# Designing a minibinder against a DUF6968 protein

The target is a DUF6968 domain-containing protein from Chthonomonas calidirosea.

Target sequence: MTEETTPEKIASMDFVLRAKRGREKIPVTLCLGKPYKDEKSGWWECPYWIEPVWPPRQTRVGIGENAIEAIQHALYPLGLLICSSCRLYKVKLTKSDAATLYYQFPEAFESIFPEEAAEIKERQAEIERKSEERERHKAMRRGSLSEPLC

Starting binder: MDKYEELVDKKIEELKKKFDPTEDNFYEAFDEFEKFVQKLMIKGKISSEKTLKYLGRFTTSFLNK

Backbone model:
Amino acid sequence: MTEETTPEKIASMDFVLRAKRGREKIPVTLCLGKPYKDEKSGWWECPYWIEPVWPPRQTRVGIGENAIEAIQHALYPLGLLICSSCRLYKVKLTKSDAATLYYQFPEAFESIFPEEAAEIKERQAEIERKSEERERHKAMRRGSLSEPLC
Amino acid sequence: MDKYEELVDKKIEELKKKFDPTEDNFYEAFDEFEKFVQKLMIKGKISSEKTLKYLGRFTTSFLNK
């Protein structure tokens, strides 16, 4: 018997915990619940949990002065939980999985996987530089009659 | 709030001693720490930004043995 019912889910993201060795896979769903205002404290709370491995609990909430802030404050600890699960269970963190977690939970991912975060940041910066170079090249090609005089 | 930094760091070390960081009780320690810093935040002792910072500090300290 639980004193907690499952909160109403408002958002979710699927992920797979992959064994570092072997082929074991544990599908999980990262979840955010509907924010609510706690009557005693007057603060807003946004539940977060991971199905099925980390069910909702009273302490697993983001807390804020309004619903939006509570949601924002739930995302960081949700990211901490999934990233720490990867560390604790010796999960194989593929480049694709790492990029996904970093994109979705950048601050939490960087806290737990700082070297991987640095690699992703460098890769993104390189992509942006190449994209800017391509756009400049396209503009020069397109504007052959309008090339500005320096 | 330098005095709350010391209080939080003391709590982190307390939880690291109370819970073995190499076992599945990390999440119980996390819940207990989250409750602790949430109380400080609700009472206005630390900001919400600091609360999140401390959650991260606890997590990395606990996982790094």
């Amino acid at each position: 018997m639980t004193e907690e019912t499952t909160p109403e889910k408002i958002a979710s993201m699927d992920f797979v915990l992959r064994a570092k060795r072997g082929r074991e896979k544990i599908p999980v769903t990262l979840c955010l619940g509907k924010p609510y205002k706690d009557e005693k404290s007057g603060w807003w709370e946004c539940p977060y949990w991971i199905e099925p491995v980390w069910p909702p609990r009273q302490t697993r909430v983001g807390i804020g002065e309004n619903a939006i802030e509570a949601i924002q404050h739930a995302l960081y600890p949700l990211g901490l939980l999934i990233c720490s699960s990867c560390r604790l269970y010796k999960v194989k963190l593929t480049k694709s999985d790492a990029a996904t977690l970093y994109y979705q939970f950048p601050e939490a991912f960087e806290s737990i996987f700082p070297e991987e975060a640095a690699e992703i940041k460098e890769r993104q910066a390189e992509i942006e530089r190449k994209s800017e170079e391509r756009e400049r090249h396209k503009a020069m090609r397109r504007g052959s009659l309008s090339e500005p005089l320096c | 709030m330098d005095k709350y930094e010391e209080l939080v760091d003391k709590k982190i070390e307390e939880l690291k001693k109370k819970f073995d960081p190499t076992e599945d009780n990390f999440y119980e320690a996390f819940d207990e720490f989250e409750k602790f810093v949430q109380k400080l935040m609700i009472k206005g002792k630390i900001s919400s930004e600091k609360t999140l910072k401390y959650l991260g500090r606890f997590t990395t300290s606990f996982l790094n043995k």

Every structure and every effect on binding described here is a computed prediction, with nothing measured.

1. Changing the binder's glutamate 28 to glutamine, aspartate 31 to glutamate, leucine 52 to isoleucine and threonine 60 to valine leaves computed binding about level. Position 28 makes no steady contact either way, and positions 52 and 60 keep their partners. Glu31 still pairs with target Arg57 but drops the aspartate's salt bridge to Arg60. The starting binder remains the template, the best design so far.

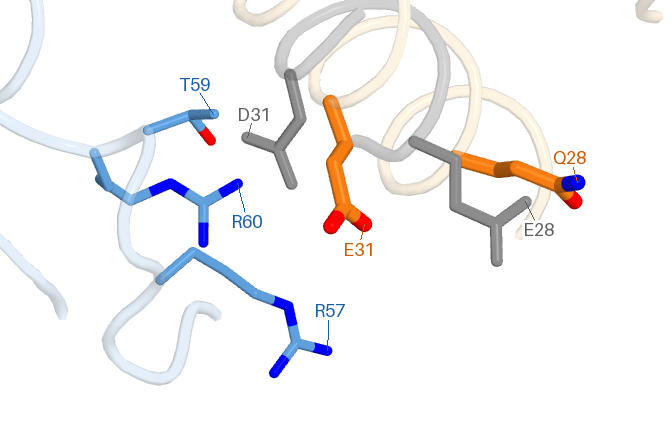
Aspartate 31 to glutamate and glutamate 28 to glutamine near target Arg57, Thr59 and Arg60, with old side chains gray, new ones orange and target residues blue. The close-ups each come from a single predicted structure, whose polar contacts are dashed; the text counts only contacts that most of the models share.

2. With leucine 55 to tryptophan, in the binder's third helix, computed binding goes down sharply. The leucine only grazes target Pro77 and Leu80, while the indole lies against both and Tyr76. Elsewhere, binder Gln38 loses its hydrogen bond to the backbone of target Thr59, and binder Thr60 leaves target Ser111. The bulky ring probably disturbs how the helices sit.

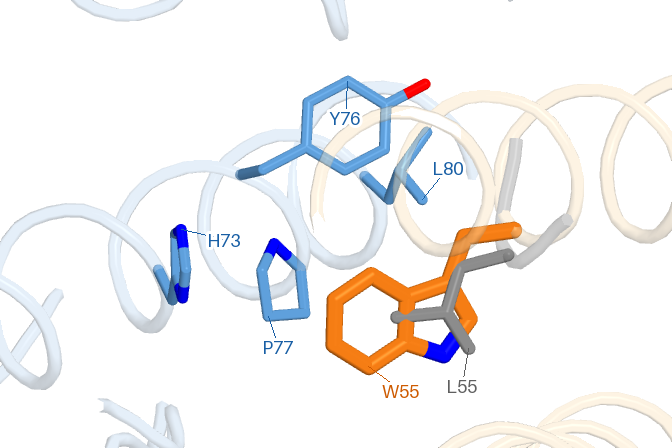
Leucine 55 to tryptophan beside target His73, Tyr76, Pro77 and Leu80.

3. This variant takes phenylalanine 26 to tyrosine, phenylalanine 30 to isoleucine, glutamate 34 to arginine and serine 48 to leucine, and computed binding goes far down. No reliable docking emerges, so the cause cannot be traced. In the template, the two phenylalanines cover a largely nonpolar patch of target Leu81, Ser84 and Leu88, which the changes may upset.

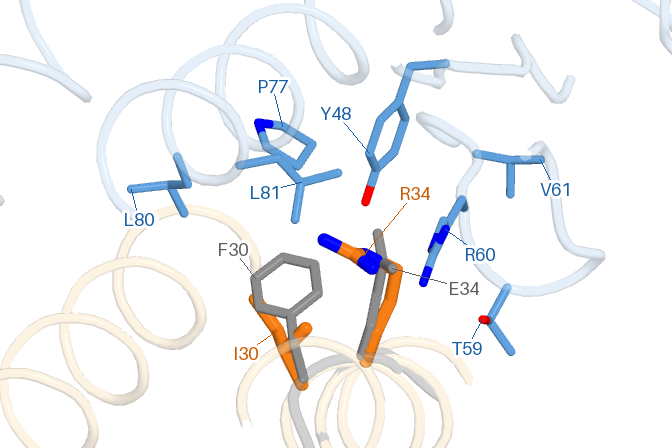
Glutamate 34 to arginine and phenylalanine 30 to isoleucine, laid onto the template's pose near target Tyr48, Arg60 and Leu81.

4. Computed binding goes up when glutamate 34, in the binder's second helix, is changed to leucine. The glutamate hydrogen-bonds to target Tyr48, which the leucine merely brushes, and neighbouring contacts with target Arg57 and Thr59 also lapse. The contacts do not explain the gain, though a partly buried carboxylate may cost more to strip of water than its hydrogen bond repays. This variant becomes the template.

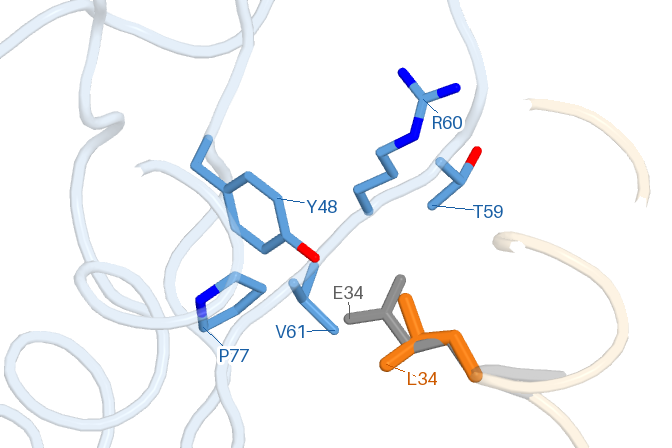
Glutamate 34 to leucine among target Tyr48, Thr59, Arg60, Val61 and Pro77.

5. Phenylalanine 26 to asparagine, tyrosine 27 to isoleucine, leucine 52 to isoleucine and threonine 60 to arginine together send computed binding steeply down. The complex can no longer be placed with confidence. Losing both rings is a plausible cause, since they cover target Leu81, Ser84 and Leu88 and the tyrosine hydrogen-bonds to Ser85, but no change is isolated.

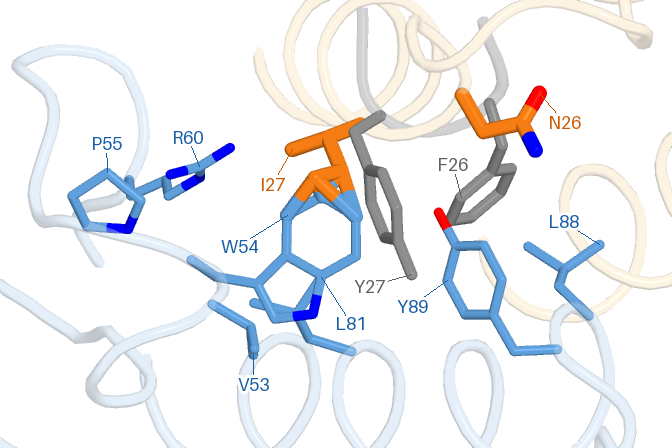
Tyrosine 27 to isoleucine and phenylalanine 26 to asparagine with target Trp54, Leu81, Leu88 and Tyr89.

6. On changing methionine 41 to tyrosine in the second helix, computed binding goes down. Both side chains rest on target Trp43 and Ile63. Binder Asp31 regains its salt bridge to target Arg57, but binder Phe30 and Leu63 lose touch with target Leu80 and Ile112, respectively. A flexible methionine may fit here more easily than a rigid ring.

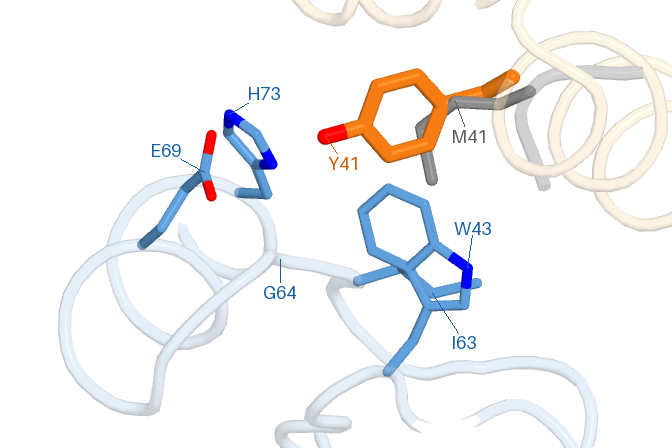
Methionine 41 to tyrosine near target Trp43, Ile63, Glu69 and His73.

7. Glutamate 23 to leucine, lysine 35 to glutamate, isoleucine 42 to lysine and threonine 60 to valine are combined, and computed binding goes up. Leu23 offers target Leu88 and Tyr89 a nonpolar partner and also reaches Ser85. Lys42 trades packing on target Trp43 for a salt bridge with Glu45. Val60 settles against target Ser111, and position 35 still has no steady partner. Nearby, binder Phe26, Tyr27 and Phe30 pick up target Leu81, Val53 and Trp54, respectively. The credit cannot be divided, and all four changes pass into the new template.

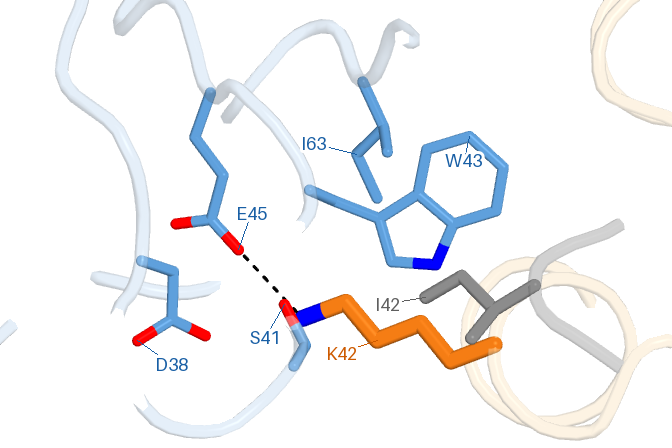
Isoleucine 42 to lysine beside target Asp38, Ser41, Trp43 and Glu45.

8. Threonine 59 to glutamate, in the third helix, makes computed binding go down. The threonine sits against target Leu80 and Ile112. The glutamate keeps Leu80 and hydrogen-bonds to Ser84, but gives up Ile112, while second-helix contacts with target Val53, Trp54 and Arg57 are also lost. A charge is probably ill suited to such greasy surroundings.

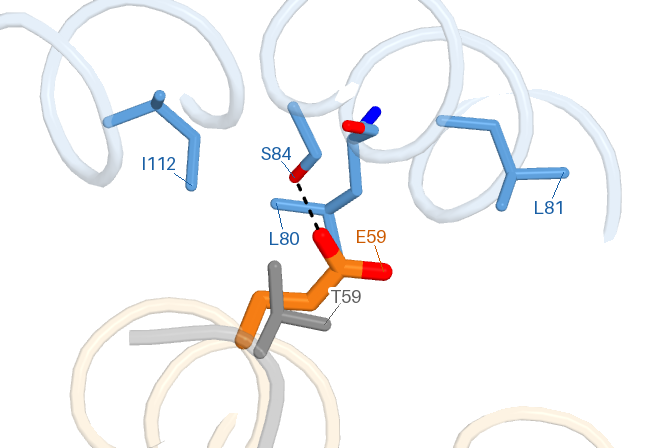
Threonine 59 to glutamate among target Leu80, Leu81, Ser84 and Ile112.

9. Computed binding goes down a long way with leucine 23 to methionine, leucine 55 to phenylalanine, glycine 56 to tryptophan and valine 60 to serine. Met23 loses target Leu88, Phe55 comes off Pro77, and Ser60 lets go of Ser111. Trp56 takes up target Tyr76 and Ser111, hydrogen-bonding to the latter. Crowding along the third helix is one possible explanation.

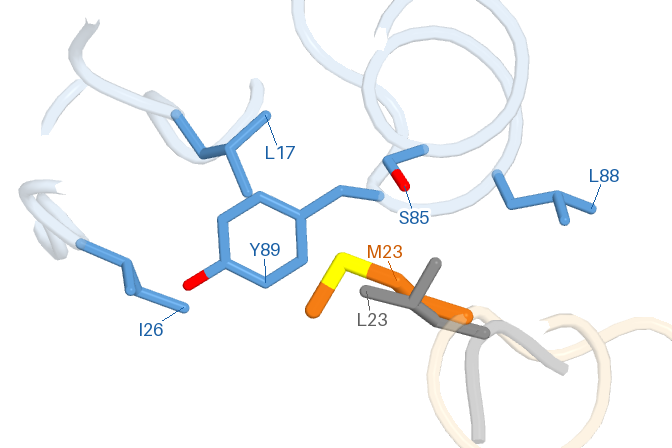
Leucine 23 to methionine near target Ser85, Leu88 and Tyr89.

10. Here leucine 34 goes to phenylalanine, leucine 52 to isoleucine, leucine 55 to arginine and leucine 63 to proline. Computed binding goes down heavily, and the model finds no convincing placement. Proline could distort the end of the third helix, where the leucine meets target Ser84, Arg87, Leu88 and Ile112, but the other changes may contribute.

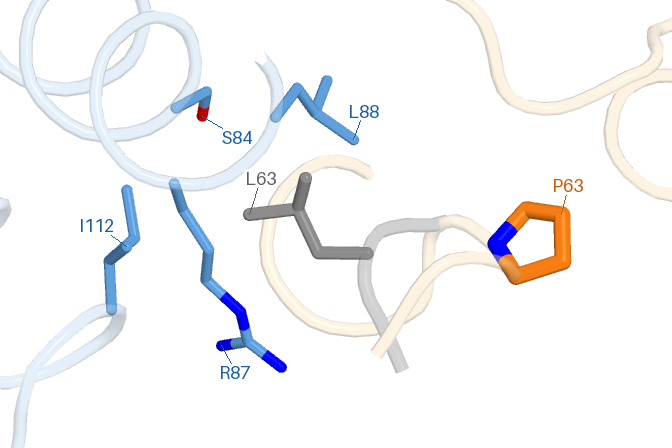
Leucine 63 to proline, laid onto the template's pose by target Ser84, Arg87, Leu88 and Ile112.

11. Lysine 42 to arginine makes no real difference to computed binding. Either side chain reaches from the second helix to form a salt bridge with Glu45 on a target strand, so a long, positive residue appears sufficient. The template keeps its lysine.

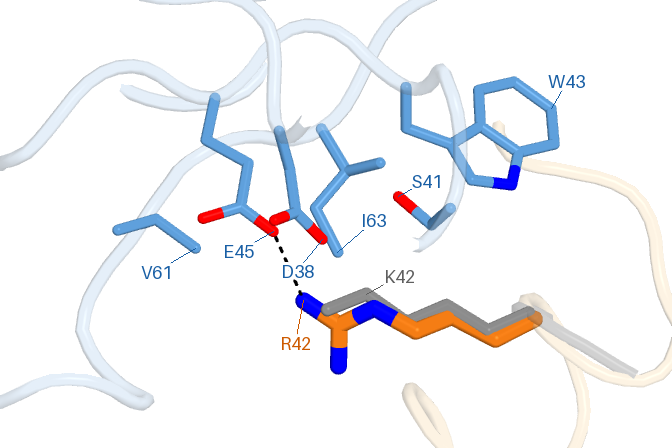
Lysine 42 to arginine near target Asp38, Trp43 and Glu45.

12. With glutamine 38 to threonine, computed binding holds steady. The glutamine, in the second helix, hydrogen-bonds to the backbone of target Thr59 and Val61 and leans on Ile63. Threonine only skims Ile63, while binder Leu34 gains target Arg60. Those hydrogen bonds seem dispensable, although the template retains glutamine.

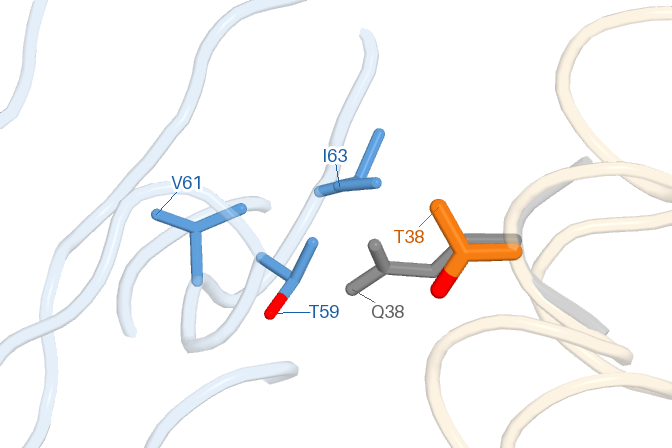
Glutamine 38 to threonine opposite target Thr59, Val61 and Ile63.

13. Changing phenylalanine 30 to tyrosine, leucine 52 to methionine, leucine 55 to phenylalanine and valine 60 to threonine brings computed binding down. Tyr30 keeps target Trp54 and Leu81 and adds a hydrogen bond to Tyr48. Met52 extends to target Pro77, which Phe55 now scarcely meets, and Thr60 stays on Ser111. The ring at 55 is a suspect, given the tryptophan result, but is not tested alone.

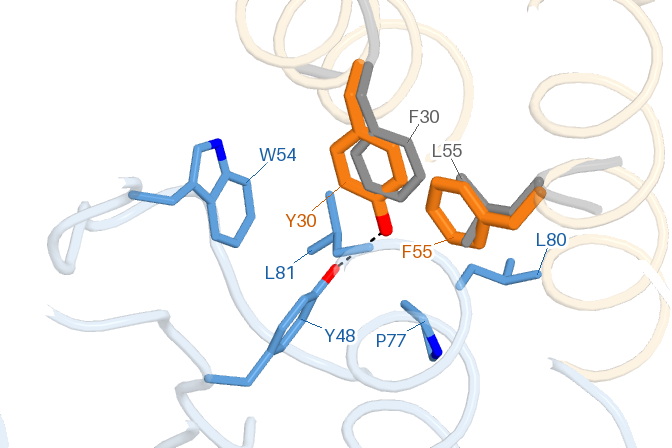
Phenylalanine 30 to tyrosine and leucine 55 to phenylalanine with target Tyr48, Trp54, Pro77, Leu80 and Leu81.

14. Computed binding goes down for leucine 63 to tyrosine, near the binder's C terminus. The tyrosine keeps target Arg87, Leu88 and Ile112 and hydrogen-bonds to the Ile112 backbone. However, it loses Ser84, and the adjacent binder Asn64 no longer hydrogen-bonds to target Arg87. The site seems better shaped for leucine.

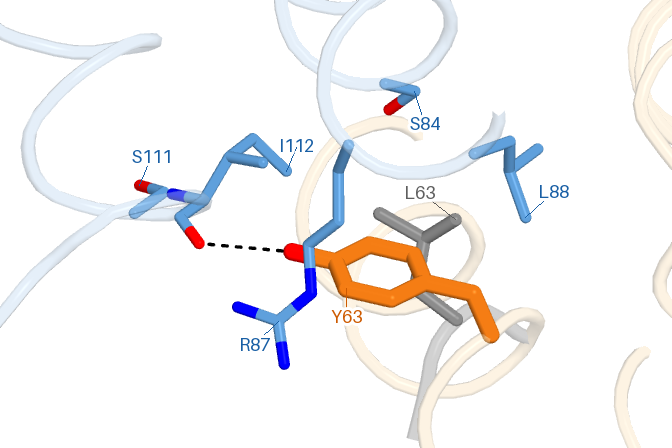
Leucine 63 to tyrosine among target Ser84, Arg87, Leu88 and Ile112.

15. When leucine 34 to phenylalanine is made alone, computed binding goes down. The leucine sits loosely by target Tyr48, Thr59 and Arg60, whereas the ring presses on Tyr48 and Pro77. Binder Phe30 and Leu55 gain packing too, but Gln38 loses its bond to the target's Thr59 backbone. The ring may be too large, although the contacts alone do not account for the drop.

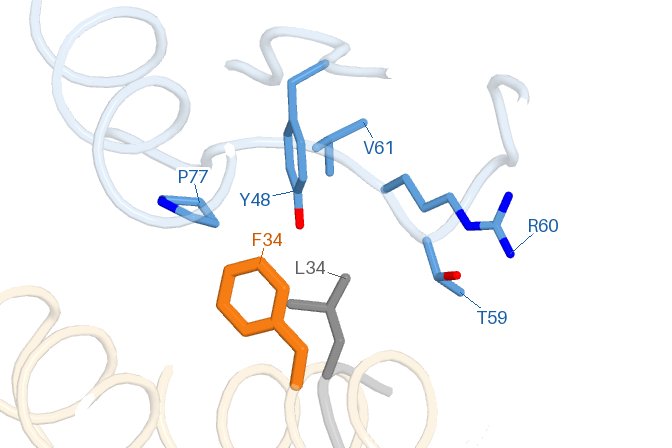
Leucine 34 to phenylalanine near target Tyr48, Thr59, Arg60 and Pro77.

16. Leucine 34 to phenylalanine returns with glutamine 38 to asparagine, methionine 41 to phenylalanine and leucine 52 to valine, and computed binding goes down greatly. Phe34 now lies on target Thr59, Val61 and Ile63, and Asn38 lacks the glutamine's backbone hydrogen bonds. Positions 41 and 52 keep their partners, but binder Lys42 parts from target Glu45. Rings at 34 and 41 are each unfavorable alone, so their costs may add.

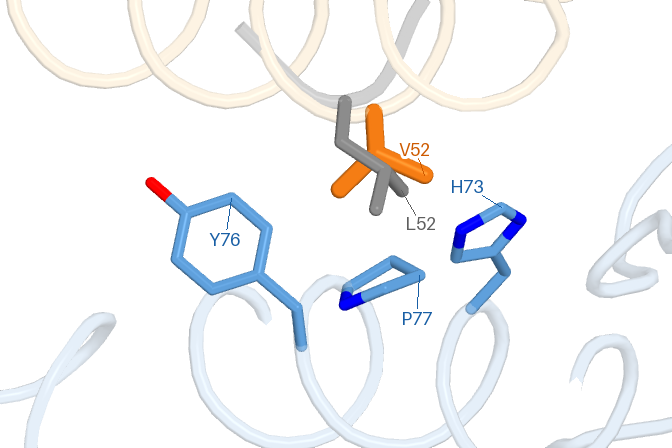
Leucine 52 to valine beside target His73, Tyr76 and Pro77.

17. Serine 48 to glycine leaves computed binding essentially unchanged. This third-helix serine is only in glancing contact with target Ile63, Glu69 and His73, and glycine just grazes His73. The hydroxyl apparently contributes little, and the template stays as it is.

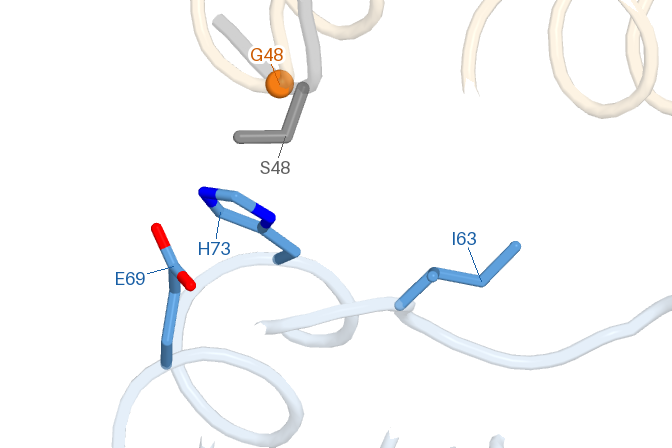
Serine 48 to glycine near target Ile63, Glu69 and His73.

18. With proline 21 to valine, tyrosine 27 to histidine, leucine 34 to lysine and glycine 56 to lysine, computed binding goes far down. The binder shifts on the target. His27 hydrogen-bonds to target Ser84 instead of Ser85 and loses Val53, Val21 has no steady contact, and binder Phe26 leaves target Leu81 and Leu88. Lys34 bonds to the target's Thr59 backbone and Lys56 pairs with target Glu107, but these polar gains apparently cannot replace the disturbed packing.

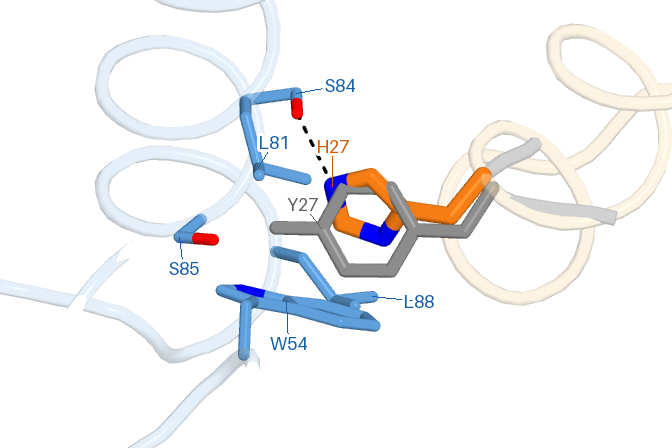
Tyrosine 27 to histidine, with the old binder laid onto the new pose, near target Trp54, Leu81, Ser84 and Ser85.

19. Glutamine 38 to glycine takes computed binding down. The hydrogen bonds to the backbone of target Thr59 and Val61 disappear, along with most contact with Ile63. Because threonine loses the same bonds without penalty, the likelier cause is that glycine loosens the second helix or leaves a gap.

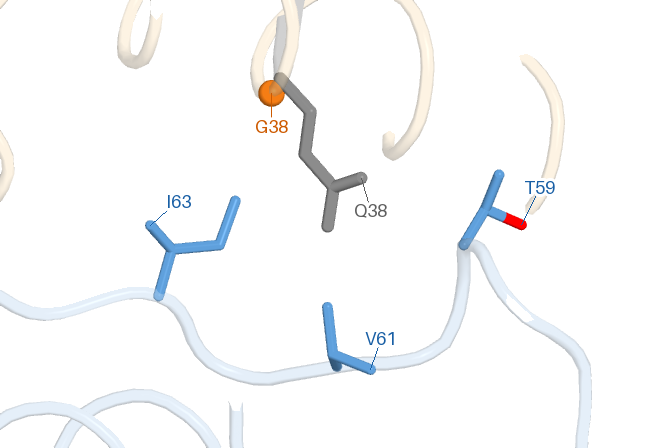
Glutamine 38 to glycine opposite target Thr59, Val61 and Ile63.

The best design is variant 7, which carries Leu23, Leu34, Glu35, Lys42 and Val60. Its computed binding is far above the starting binder's, and its interface is predicted with confidence.

Final binder: MDKYEELVDKKIEELKKKFDPTLDNFYEAFDEFLEFVQKLMKKGKISSEKTLKYLGRFTVSFLNK

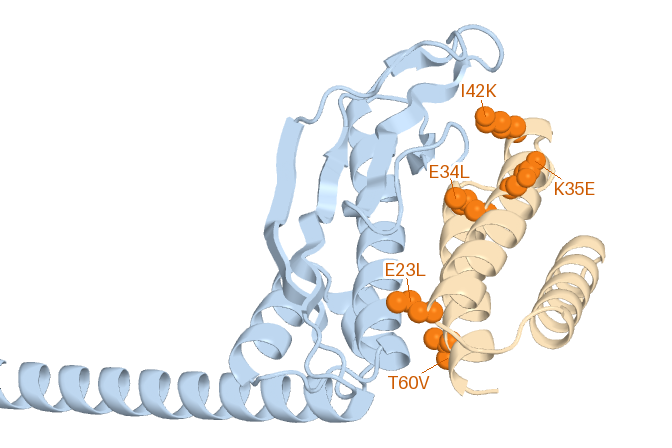
The whole final complex, target pale blue and binder pale orange, with side chains that differ from the start as orange spheres.

For this target, the predictions favor a mostly nonpolar face spread over two binder helices. On the second helix, Leu23 and the aromatic Phe26, Tyr27 and Phe30 cover target Trp54, Leu81, Leu88 and Tyr89, with the tyrosine bonding to Ser85. These positions are varied only in combinations, so their individual weights are uncertain. Leucine is preferred to glutamate or phenylalanine at 34, and methionine to tyrosine at 41, against target Trp43 and Ile63. On the third helix, moderately sized, uncharged residues at 52, 55, 59, 60 and 63 track the target from His73 to Leu88 and across to Ser111 and Ile112.

Around this core, the favored design pairs binder Asp31 with target Arg57 and Arg60, binder Asn64 with target Arg87, and binder Lys42 with target Glu45, where arginine serves equally. Binder position 38 accepts glutamine or threonine. The predictions argue against tryptophan at 55 most strongly among the single changes, and also against rings at 34, 41 and 63, glutamate at 59 and glycine at 38. An added contact is repeatedly no guarantee of better computed binding when the side chain making it unsettles its neighbours.